Student: A tryptophan stands out in the mostly helical site on this target, a HEPN domain-containing protein from Saccharospirillum. The design facing it is a 73-residue minibinder.

Target sequence: MNRRAQTNQLLYQARLMLDQAEVADAPALIDASEDAAMAFMHRAVRSALAEAAEAYGLALSPDRPLYDLLRQFGEQQPDAWEYRTTQEALTQPEHWLTRLHQAGEHWAGRVGQSAVKSESHDRIELVLSDDQSTTNHYRNWMTDLQQWVDRIRELGDYS

Starting binder: SDFNEKIDKALEKVLEAARKALENGGSDEEDIAEAIKYLAEAIFYLDQGGLSSLSEEQEKAFKEAFELLQKLQ

Computed backbone of the complex, before any changes:
């Protein structure tokens, strides 16, 4: 499957999970669907950058951490619009991309600790501080992510 | 590596839980939640492993998992 198809699949899967979270009755299904949506969005950011890098002849792997991908992209193509706009966004603490990445890293930290983490309860509560609007918040990130991917692809078509 | 084994185990659990949910008519939200939870874990292990590519068997398992979950939604 090519990079564009991989990015599309991740975005589609994230959207399906959010759709399910919005209609589910059981809290366990809501929570699982939100977590999966986060996993897919977190990976979709990296997949979209790897896709953009292909236009410059770069083979970046979305399995690498985001900042490793950006470092590699910037070393080879420091003037690329896709690299520069992403790097600038990540310097802004309130930018949607920065907040999505941080939420994804928090999710990954939670999953990587398979044992009971009672002492990390405060981190979990902090991530869920807007619990009543969690699904809606993730939907807003999904919208921003889709628009960002569309813009990156639009600029690549001009190049 | 440990991540390849963890991915394989997580995908096996996705398929098991998703098939169970389909056998029960797809209305048991707890079974669906379990399948989705393991799918997220499989993605986590994929990301942690830093793998350049999935094996052919792993790609097939991911595709089957996505297809089963789409039927449940």
């Amino acid at each position: 499957m090519n990079r564009r198809a991989q990015t599309n699949q991740l975005l589609y899967q994230a959207r399906l999970m959010l759709d399910q979270a919005e209609v589910a009755d059981a809290p366990a299904l809501i929570d699982a669907s939100e977590d999966a949506a986060m996993a897919f969005m977190h990976r979709a950011v990296r997949s979209a950058l790897a896709e953009a890098a292909e236009a410059y002849g770069l083979a970046l792997s979305p399995d690498r951490p985001l900042y490793d991908l950006l470092r590699q992209f910037g070393e080879q193509q420091p003037d690329a619009w896709e690299y520069r706009t992403t790097q600038e966004a990540l310097t802004q603490p309130e930018h949607w991309l920065t907040r999505l990445h941080q939420a994804g890293e928090h999710w990954a930290g939670r999953v990587g600790q398979s044992a009971v983490k009672s002492e990390s309860h405060d981190r979990i509560e902090l991530v869920l501080s807007d619990d009543q609007s969690t699904t809606n918040h993730y939907r807003n990130w999904m919208t921003d992510l889709q628009q960002w991917v569309d813009r990156i692809r639009e600029l690549g078509d001009y190049s | 590596s440990d991540f390849n084994e963890k991915i394989d185990k997580a995908l096996e659990k996705v398929l098991e839980a998703a098939r169970k949910a389909l056998e029960n008519g797809g209305s048991d939200e707890e079974d669906i939640a379990e399948a989705i939870k393991y799918l997220a874990e499989a993605i986590f292990y994929l990301d942690q492993g830093g793998l350049s590519s999935l094996s052919e068997e792993q790609e097939k398992a991911f595709k089957e998992a996505f297809e089963l979950l789409q039927k449940l939604q």

Tutor: That is the target's Trp107, and the site also includes its Leu29, Phe40, Arg43 and Arg46. All the structures here are computed, and every verdict on binding is a prediction from a modeled interface, with nothing measured. Each variant carries replacements in the binder and is compared with the working design, the best one so far.

Student: What does I32K do, in the second helix?

Tutor: Computed binding stays about level, so Ile32 remains. Both side chains rest against the target's Leu29, and the carbon stretch of lysine can probably stand in for isoleucine there.

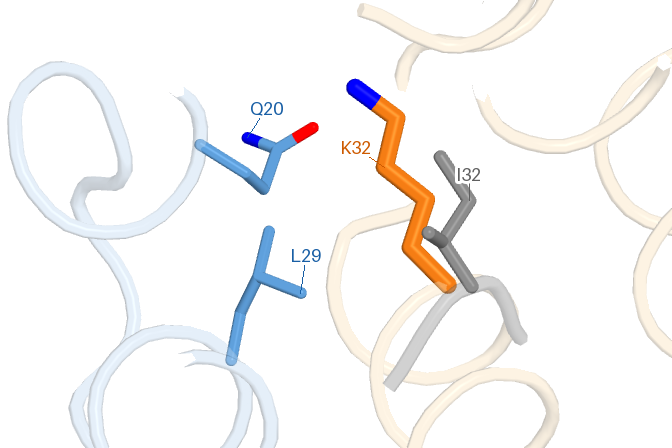
I32K near target Gln20 and Leu29, with the old side chain in gray, the new one in orange and target residues in blue. Only one of the repeated predictions is pictured each time, with dashes for its possible hydrogen bonds; the text goes by what most predictions agree on, which may be fewer bonds.

Student: And L39P with F44W, in the same helix?

Tutor: That variant underperforms badly in silico and is dropped. Leu39 lay against target Phe40, and Phe44 against target Trp107, Ala108, Val111 and Gly112, but the variant cannot be placed reliably. Proline disrupts helical hydrogen bonding and is the natural suspect, though the pair does not isolate it.

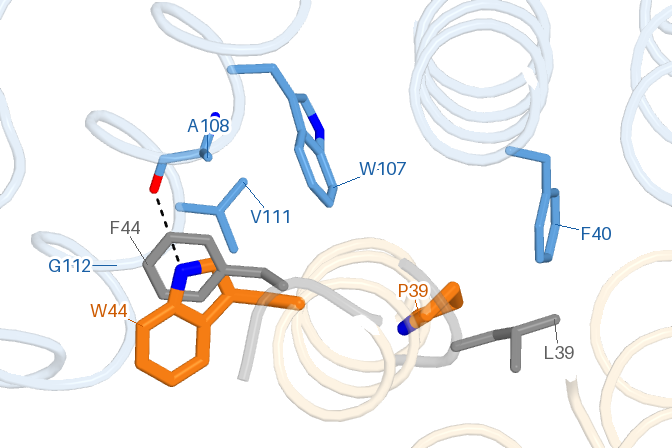
L39P and F44W with target Phe40, Trp107, Ala108, Val111 and Gly112.

Student: How does F66R fare, in the third helix?

Tutor: It is a far poorer predicted binder. Phe66 covers the target's Gln9, Gln13 and Phe40, while the arginine variant has no dependable binding arrangement. A flexible, charged side chain is presumably a bad substitute for a nonpolar ring here, so Phe66 stays.

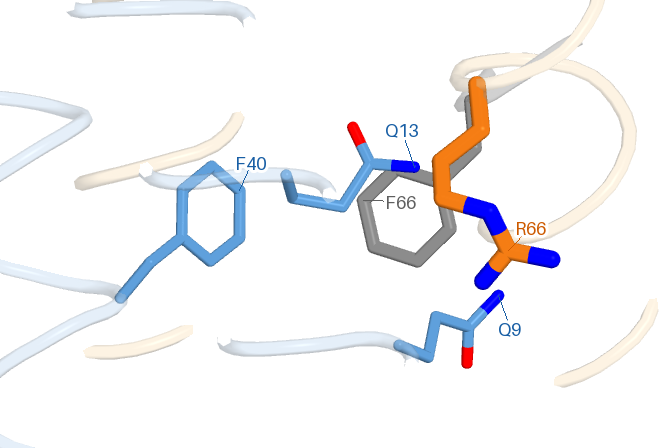
F66R laid onto the earlier design's pose, beside target Gln9, Gln13 and Phe40.

Student: What about S52D, in the loop between those helices?

Tutor: Computed binding goes up, and this becomes the working design. Serine only grazed the target's Asp63, whereas aspartate forms a salt bridge with target Arg3. That attraction seems to outweigh having the negative charge of Asp63 close by.

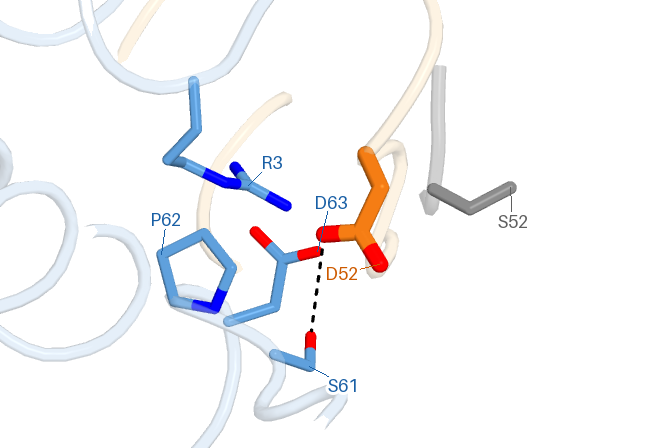
S52D with the old binder laid onto the new pose, near target Arg3, Ser61, Pro62 and Asp63.

Student: Suppose F44R is combined with D52S.

Tutor: Computed binding goes down sharply, and both are discarded. Arg44 keeps contact with target Trp107 but loses Ala108, Val111 and Gly112, while Ser52 gives up the bridge to target Arg3. The binder's Glu29 and Gln73 lose contacts too. Undoing the loop gain should cost something, and arginine probably suits the nonpolar patch poorly, but their shares cannot be separated.

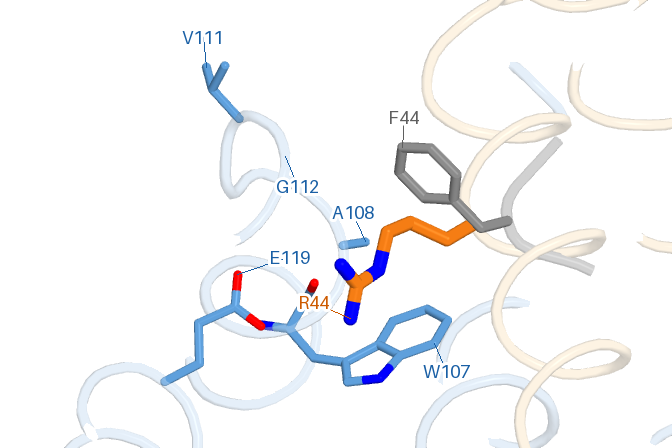
F44R among target Trp107, Ala108, Val111, Gly112 and Glu119.

Student: What happens with I43D, in the second helix?

Tutor: It makes no real difference in silico and is not kept. Ile43 lay against target Ala39 and Phe40. Aspartate retains Phe40 and forms a salt bridge to target Arg43, but the binder's Asp47 loses its own bridge to that arginine. This looks like a trade of one charge pair for another.

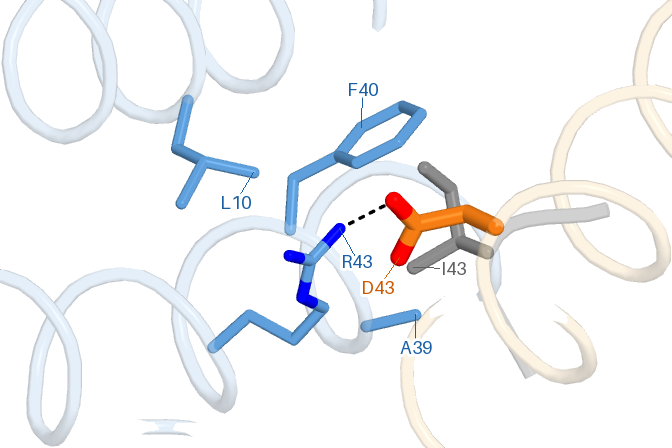
I43D with target Leu10, Ala39, Phe40 and Arg43.

Student: And L51I, in the loop?

Tutor: The variant is a poorer predicted binder, so Leu51 stays. Either residue makes a backbone hydrogen bond to the target's Asp63, and the contacts leave the drop unexplained.

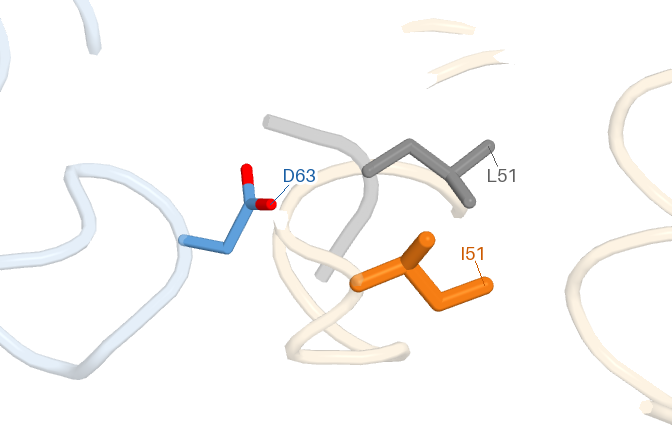
L51I beside target Asp63.

Student: How do E29Q and A42V do together, in the second helix?

Tutor: They outperform the working design in silico, and both are carried forward. Gln29 keeps glutamate's hydrogen bonds to the backbone of target Asp25 and Ala26, without placing a negative charge beside Asp25. Position 42 has no lasting target contact as alanine or valine. Elsewhere, the backbones of binder Leu51 and Asp52 gain hydrogen bonds to target Arg43, and binder Ile43 now touches it, while Leu39 leaves target Phe40. Relief of repulsion is a plausible cause, but neither replacement can take sole credit.

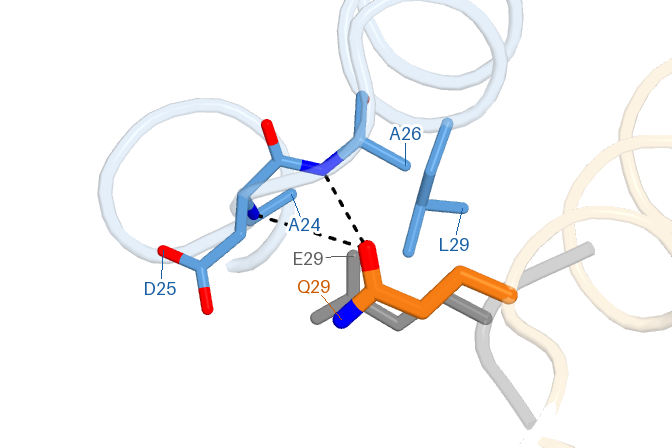
E29Q with target Ala24, Asp25, Ala26 and Leu29.

Student: What comes of E30Q in the second helix with E59L in the third?

Tutor: Computed binding goes down, so neither is adopted. Position 30 only skims target Ala28 either way. Glu59 brushed target Met1 and Gln9, and leucine settles against Met1. These contacts do not account for the loss, though the pair does remove negative charge from the binder.

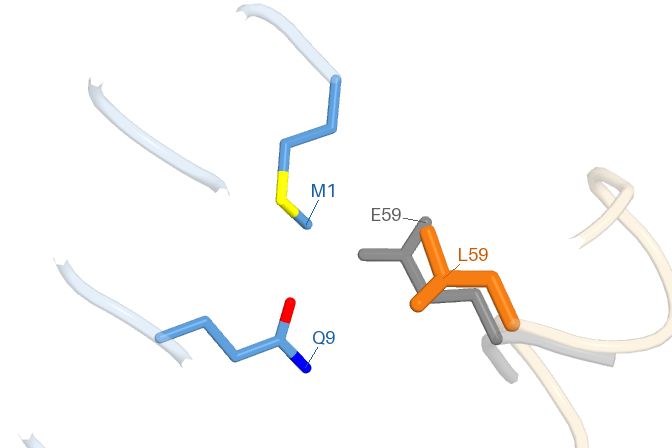
E59L near target Met1 and Gln9.

Student: And A40I in the second helix, with S53E in the loop?

Tutor: This pair underperforms in silico and is set aside. Ala40 touched only target Ala36, while isoleucine also reaches Asp35, Trp107 and Val111. Meanwhile binder Phe44 loses target Trp107 and Ala108, and binder Ile43 loses target Arg43. Position 53 merely shifts its faint contact from target Gln6 and Arg43 to Met1. Crowding at position 40 is a possible explanation.

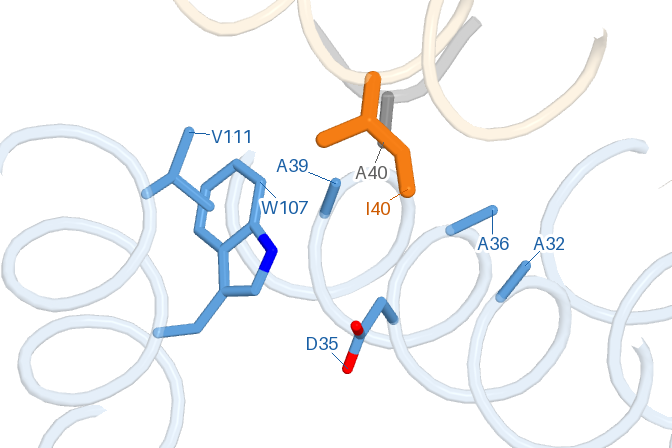
A40I among target Ala32, Asp35, Ala36, Ala39, Trp107 and Val111.

Student: What does A40I do alone?

Tutor: It is a poorer predicted binder too, so this replacement is enough to cause a drop. Isoleucine meets target Asp35, Ala36 and Trp107, and again binder Phe44 loses Trp107 and binder Ile43 loses target Arg43. The larger side chain seems to gain its contacts by displacing its neighbors, and Ala40 stays.

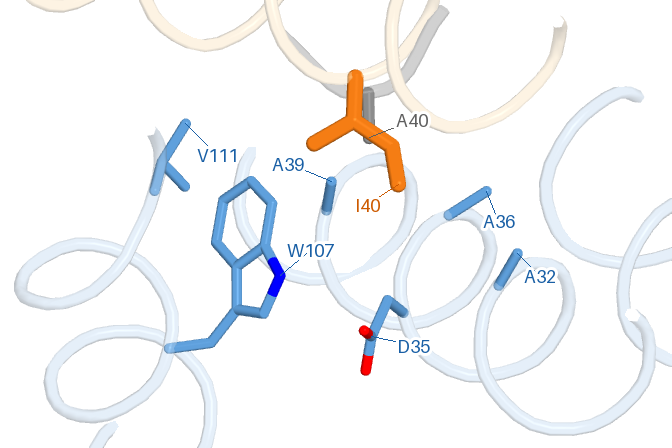
A40I alone, with target Ala32, Asp35, Ala36, Ala39, Trp107 and Val111.

Student: How does D52E compare?

Tutor: Computed binding is essentially unchanged, and Asp52 remains. Glutamate preserves the salt bridge to target Arg3 and the backbone hydrogen bond to target Arg43, and still sits near Asp63. Its added hydrogen bond to target Ser61 brings no evident benefit, suggesting that the charge matters more than the length.

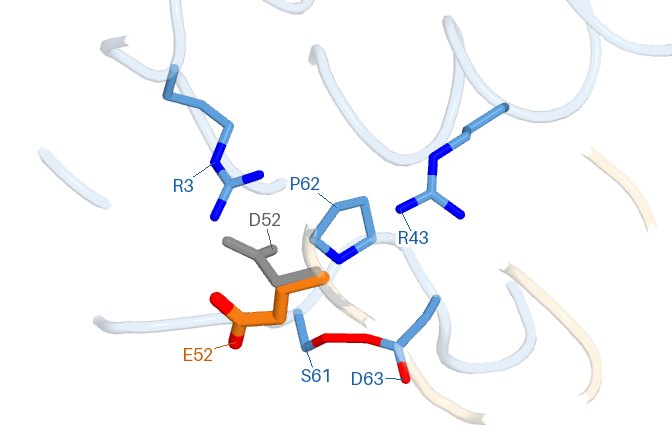
D52E with target Arg3, Arg43, Ser61, Pro62 and Asp63.

Student: What if A40I is paired with L51I?

Tutor: The combination underperforms in silico and is not retained. Ile40 again spreads from target Ala36 to Asp35, Trp107 and Val111, and the backbone hydrogen bond at position 51 moves from target Arg43 to Asp63. Binder Ile43 and Leu46 lose Arg43, and Phe44 loses target Ala108. That fits the crowding idea, though what L51I adds is unclear.

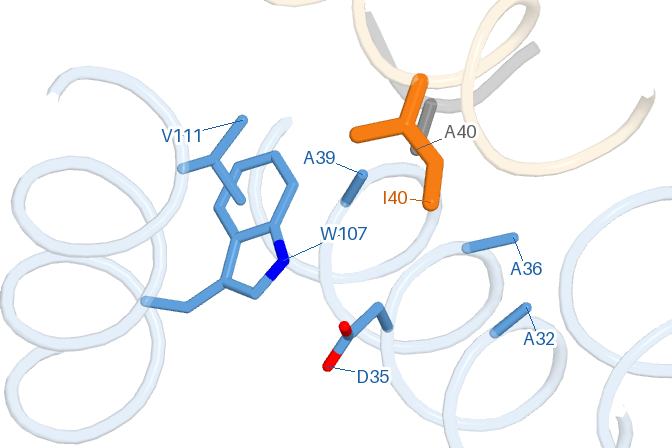
A40I in the paired variant, beside target Ala32, Asp35, Ala36, Ala39, Trp107 and Val111.

Student: What about I36W and D47Y, both in the second helix?

Tutor: They give a much poorer predicted binder, and both are rejected. Ile36 nestled against target Met17 and Ala32, and Asp47 made salt bridges with target Arg43 and Arg46. The variant's position on the target is too uncertain to read new contacts. Tryptophan may be too bulky and tyrosine lacks the charge, so either could be responsible.

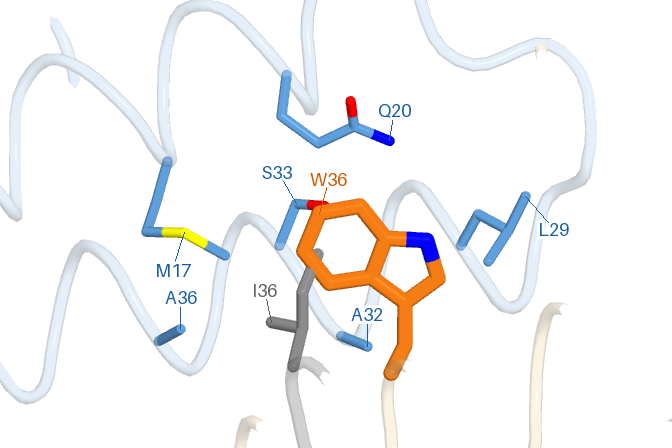
I36W with target Met17, Gln20, Leu29, Ala32, Ser33 and Ala36.

Student: And F44W by itself?

Tutor: It performs about as well in silico, so Phe44 stays. Tryptophan covers the same target patch of Trp107, Ala108, Val111 and Gly112, adding a hydrogen bond to the Ala108 backbone. The patch appears to accept either ring, which points toward L39P as the trouble in the earlier pair.

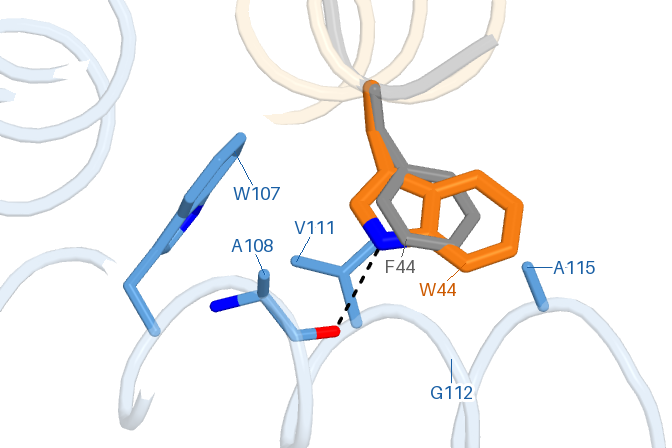
F44W against target Trp107, Ala108, Val111, Gly112 and Ala115.

Student: What does F66Y do?

Tutor: Computed binding goes down, and phenylalanine is kept. In the current working design, Phe66 touches target Gln13, Leu16, Met17 and Phe40. Tyrosine holds Gln13 and Leu16 but loses Met17 and Phe40, although binder Leu39 regains Phe40. The hydroxyl probably fits poorly in these nonpolar surroundings.

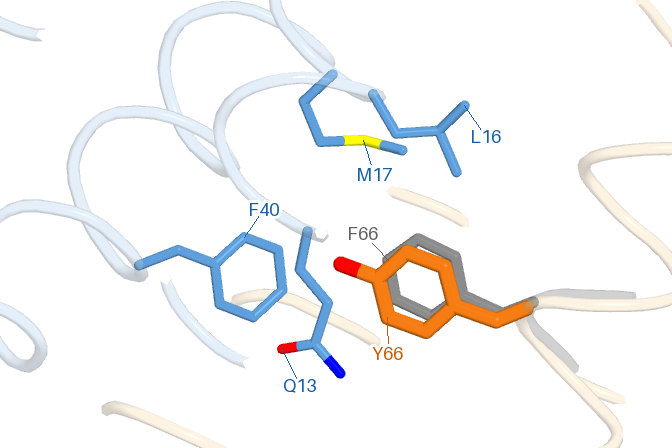
F66Y with target Gln13, Leu16, Met17 and Phe40.

Student: How about L46Q in the second helix, together with S53E?

Tutor: The variant is neither a better nor a poorer predicted binder, and the working design stands. Glutamine leans on target Arg43 as leucine did. Position 53 stays at the fringe, grazing target Met1 and Gln6 in place of Gln6 and Arg43. Both positions seem tolerant, at least in combination.

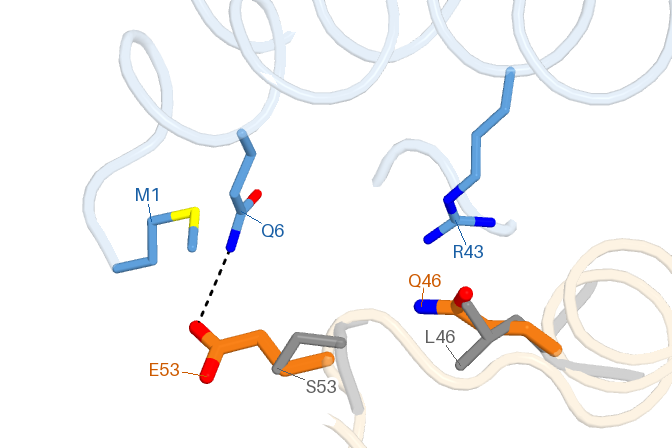
L46Q and S53E near target Met1, Gln6 and Arg43.

Student: And D47S with F66E?

Tutor: That pair underperforms by a wide margin in silico and is dropped. Ser47 offers a hydrogen bond to target Arg46 where aspartate had salt bridges to Arg43 and Arg46. Glu66 hydrogen-bonds to target Gln9 and still touches Gln13, but loses Leu16, Met17 and Phe40. The backbone bond from binder Asp52 to target Arg43 also goes. Lost charge pairing and lost nonpolar contact may both contribute.

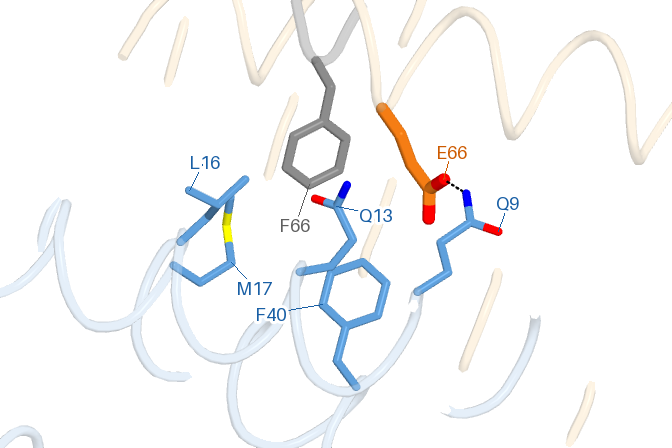
F66E with target Gln9, Gln13, Leu16, Met17 and Phe40.

Student: What happens when L51I accompanies Q70E, in the third helix?

Tutor: Computed binding holds roughly steady, so neither is taken up. Ile51 keeps the backbone hydrogen bond to target Arg43. Glu70 touches target Leu16 as glutamine did and adds a hydrogen bond to target Tyr12. That bond might offset a cost from L51I, but the pair cannot establish this.

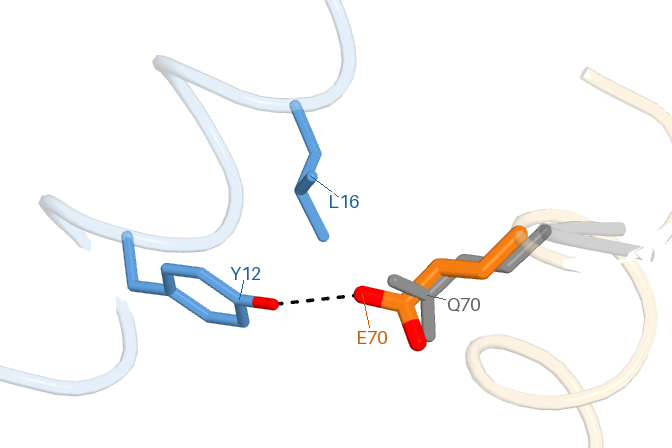
Q70E beside target Tyr12 and Leu16.

Student: Which design comes out best overall?

Tutor: The one carrying S52D, E29Q and A42V. It is a far better predicted binder than the start, and its interface is modeled with confidence.

Final binder: SDFNEKIDKALEKVLEAARKALENGGSDQEDIAEAIKYLAEVIFYLDQGGLDSLSEEQEKAFKEAFELLQKLQ

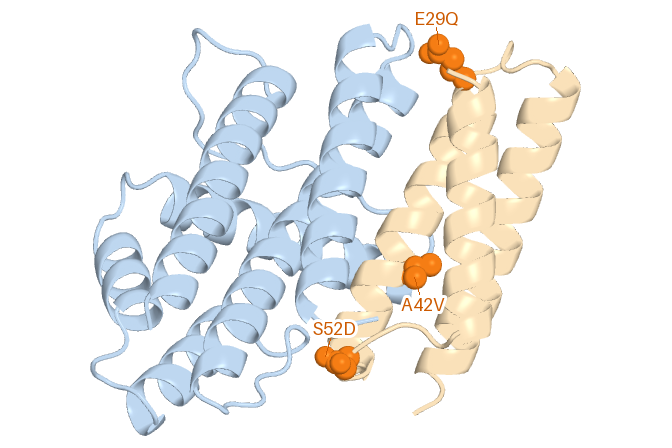
The whole final complex, with the target in pale blue, the binder in pale orange and the side chains that differ from the start as orange spheres.

Student: So what does this target want from a binder?

Tutor: The predictions favor a nonpolar center with acidic residues facing the target's arginines. On the binder, that means an aromatic ring at 44 for the Trp107 patch, phenylalanine at 66 for Leu16, Met17 and Phe40, and a small residue at 40 opposite Ala36. Aspartate or glutamate at 52 pairs with target Arg3. Binder Ile36 against target Met17, and Asp47 between target Arg43 and Arg46, look worth keeping, though each was only changed alongside something else. Neutral glutamine at 29 is favored near target Asp25, with the caveat that it arrived with Val42.

Binder positions 32, 43, 46 and 53 appear more forgiving, while leucine is the safer choice at 51. The predictions argue against extra bulk at 40 and polar or charged groups at 66, and, less directly, against arginine at 44 or proline within the second helix.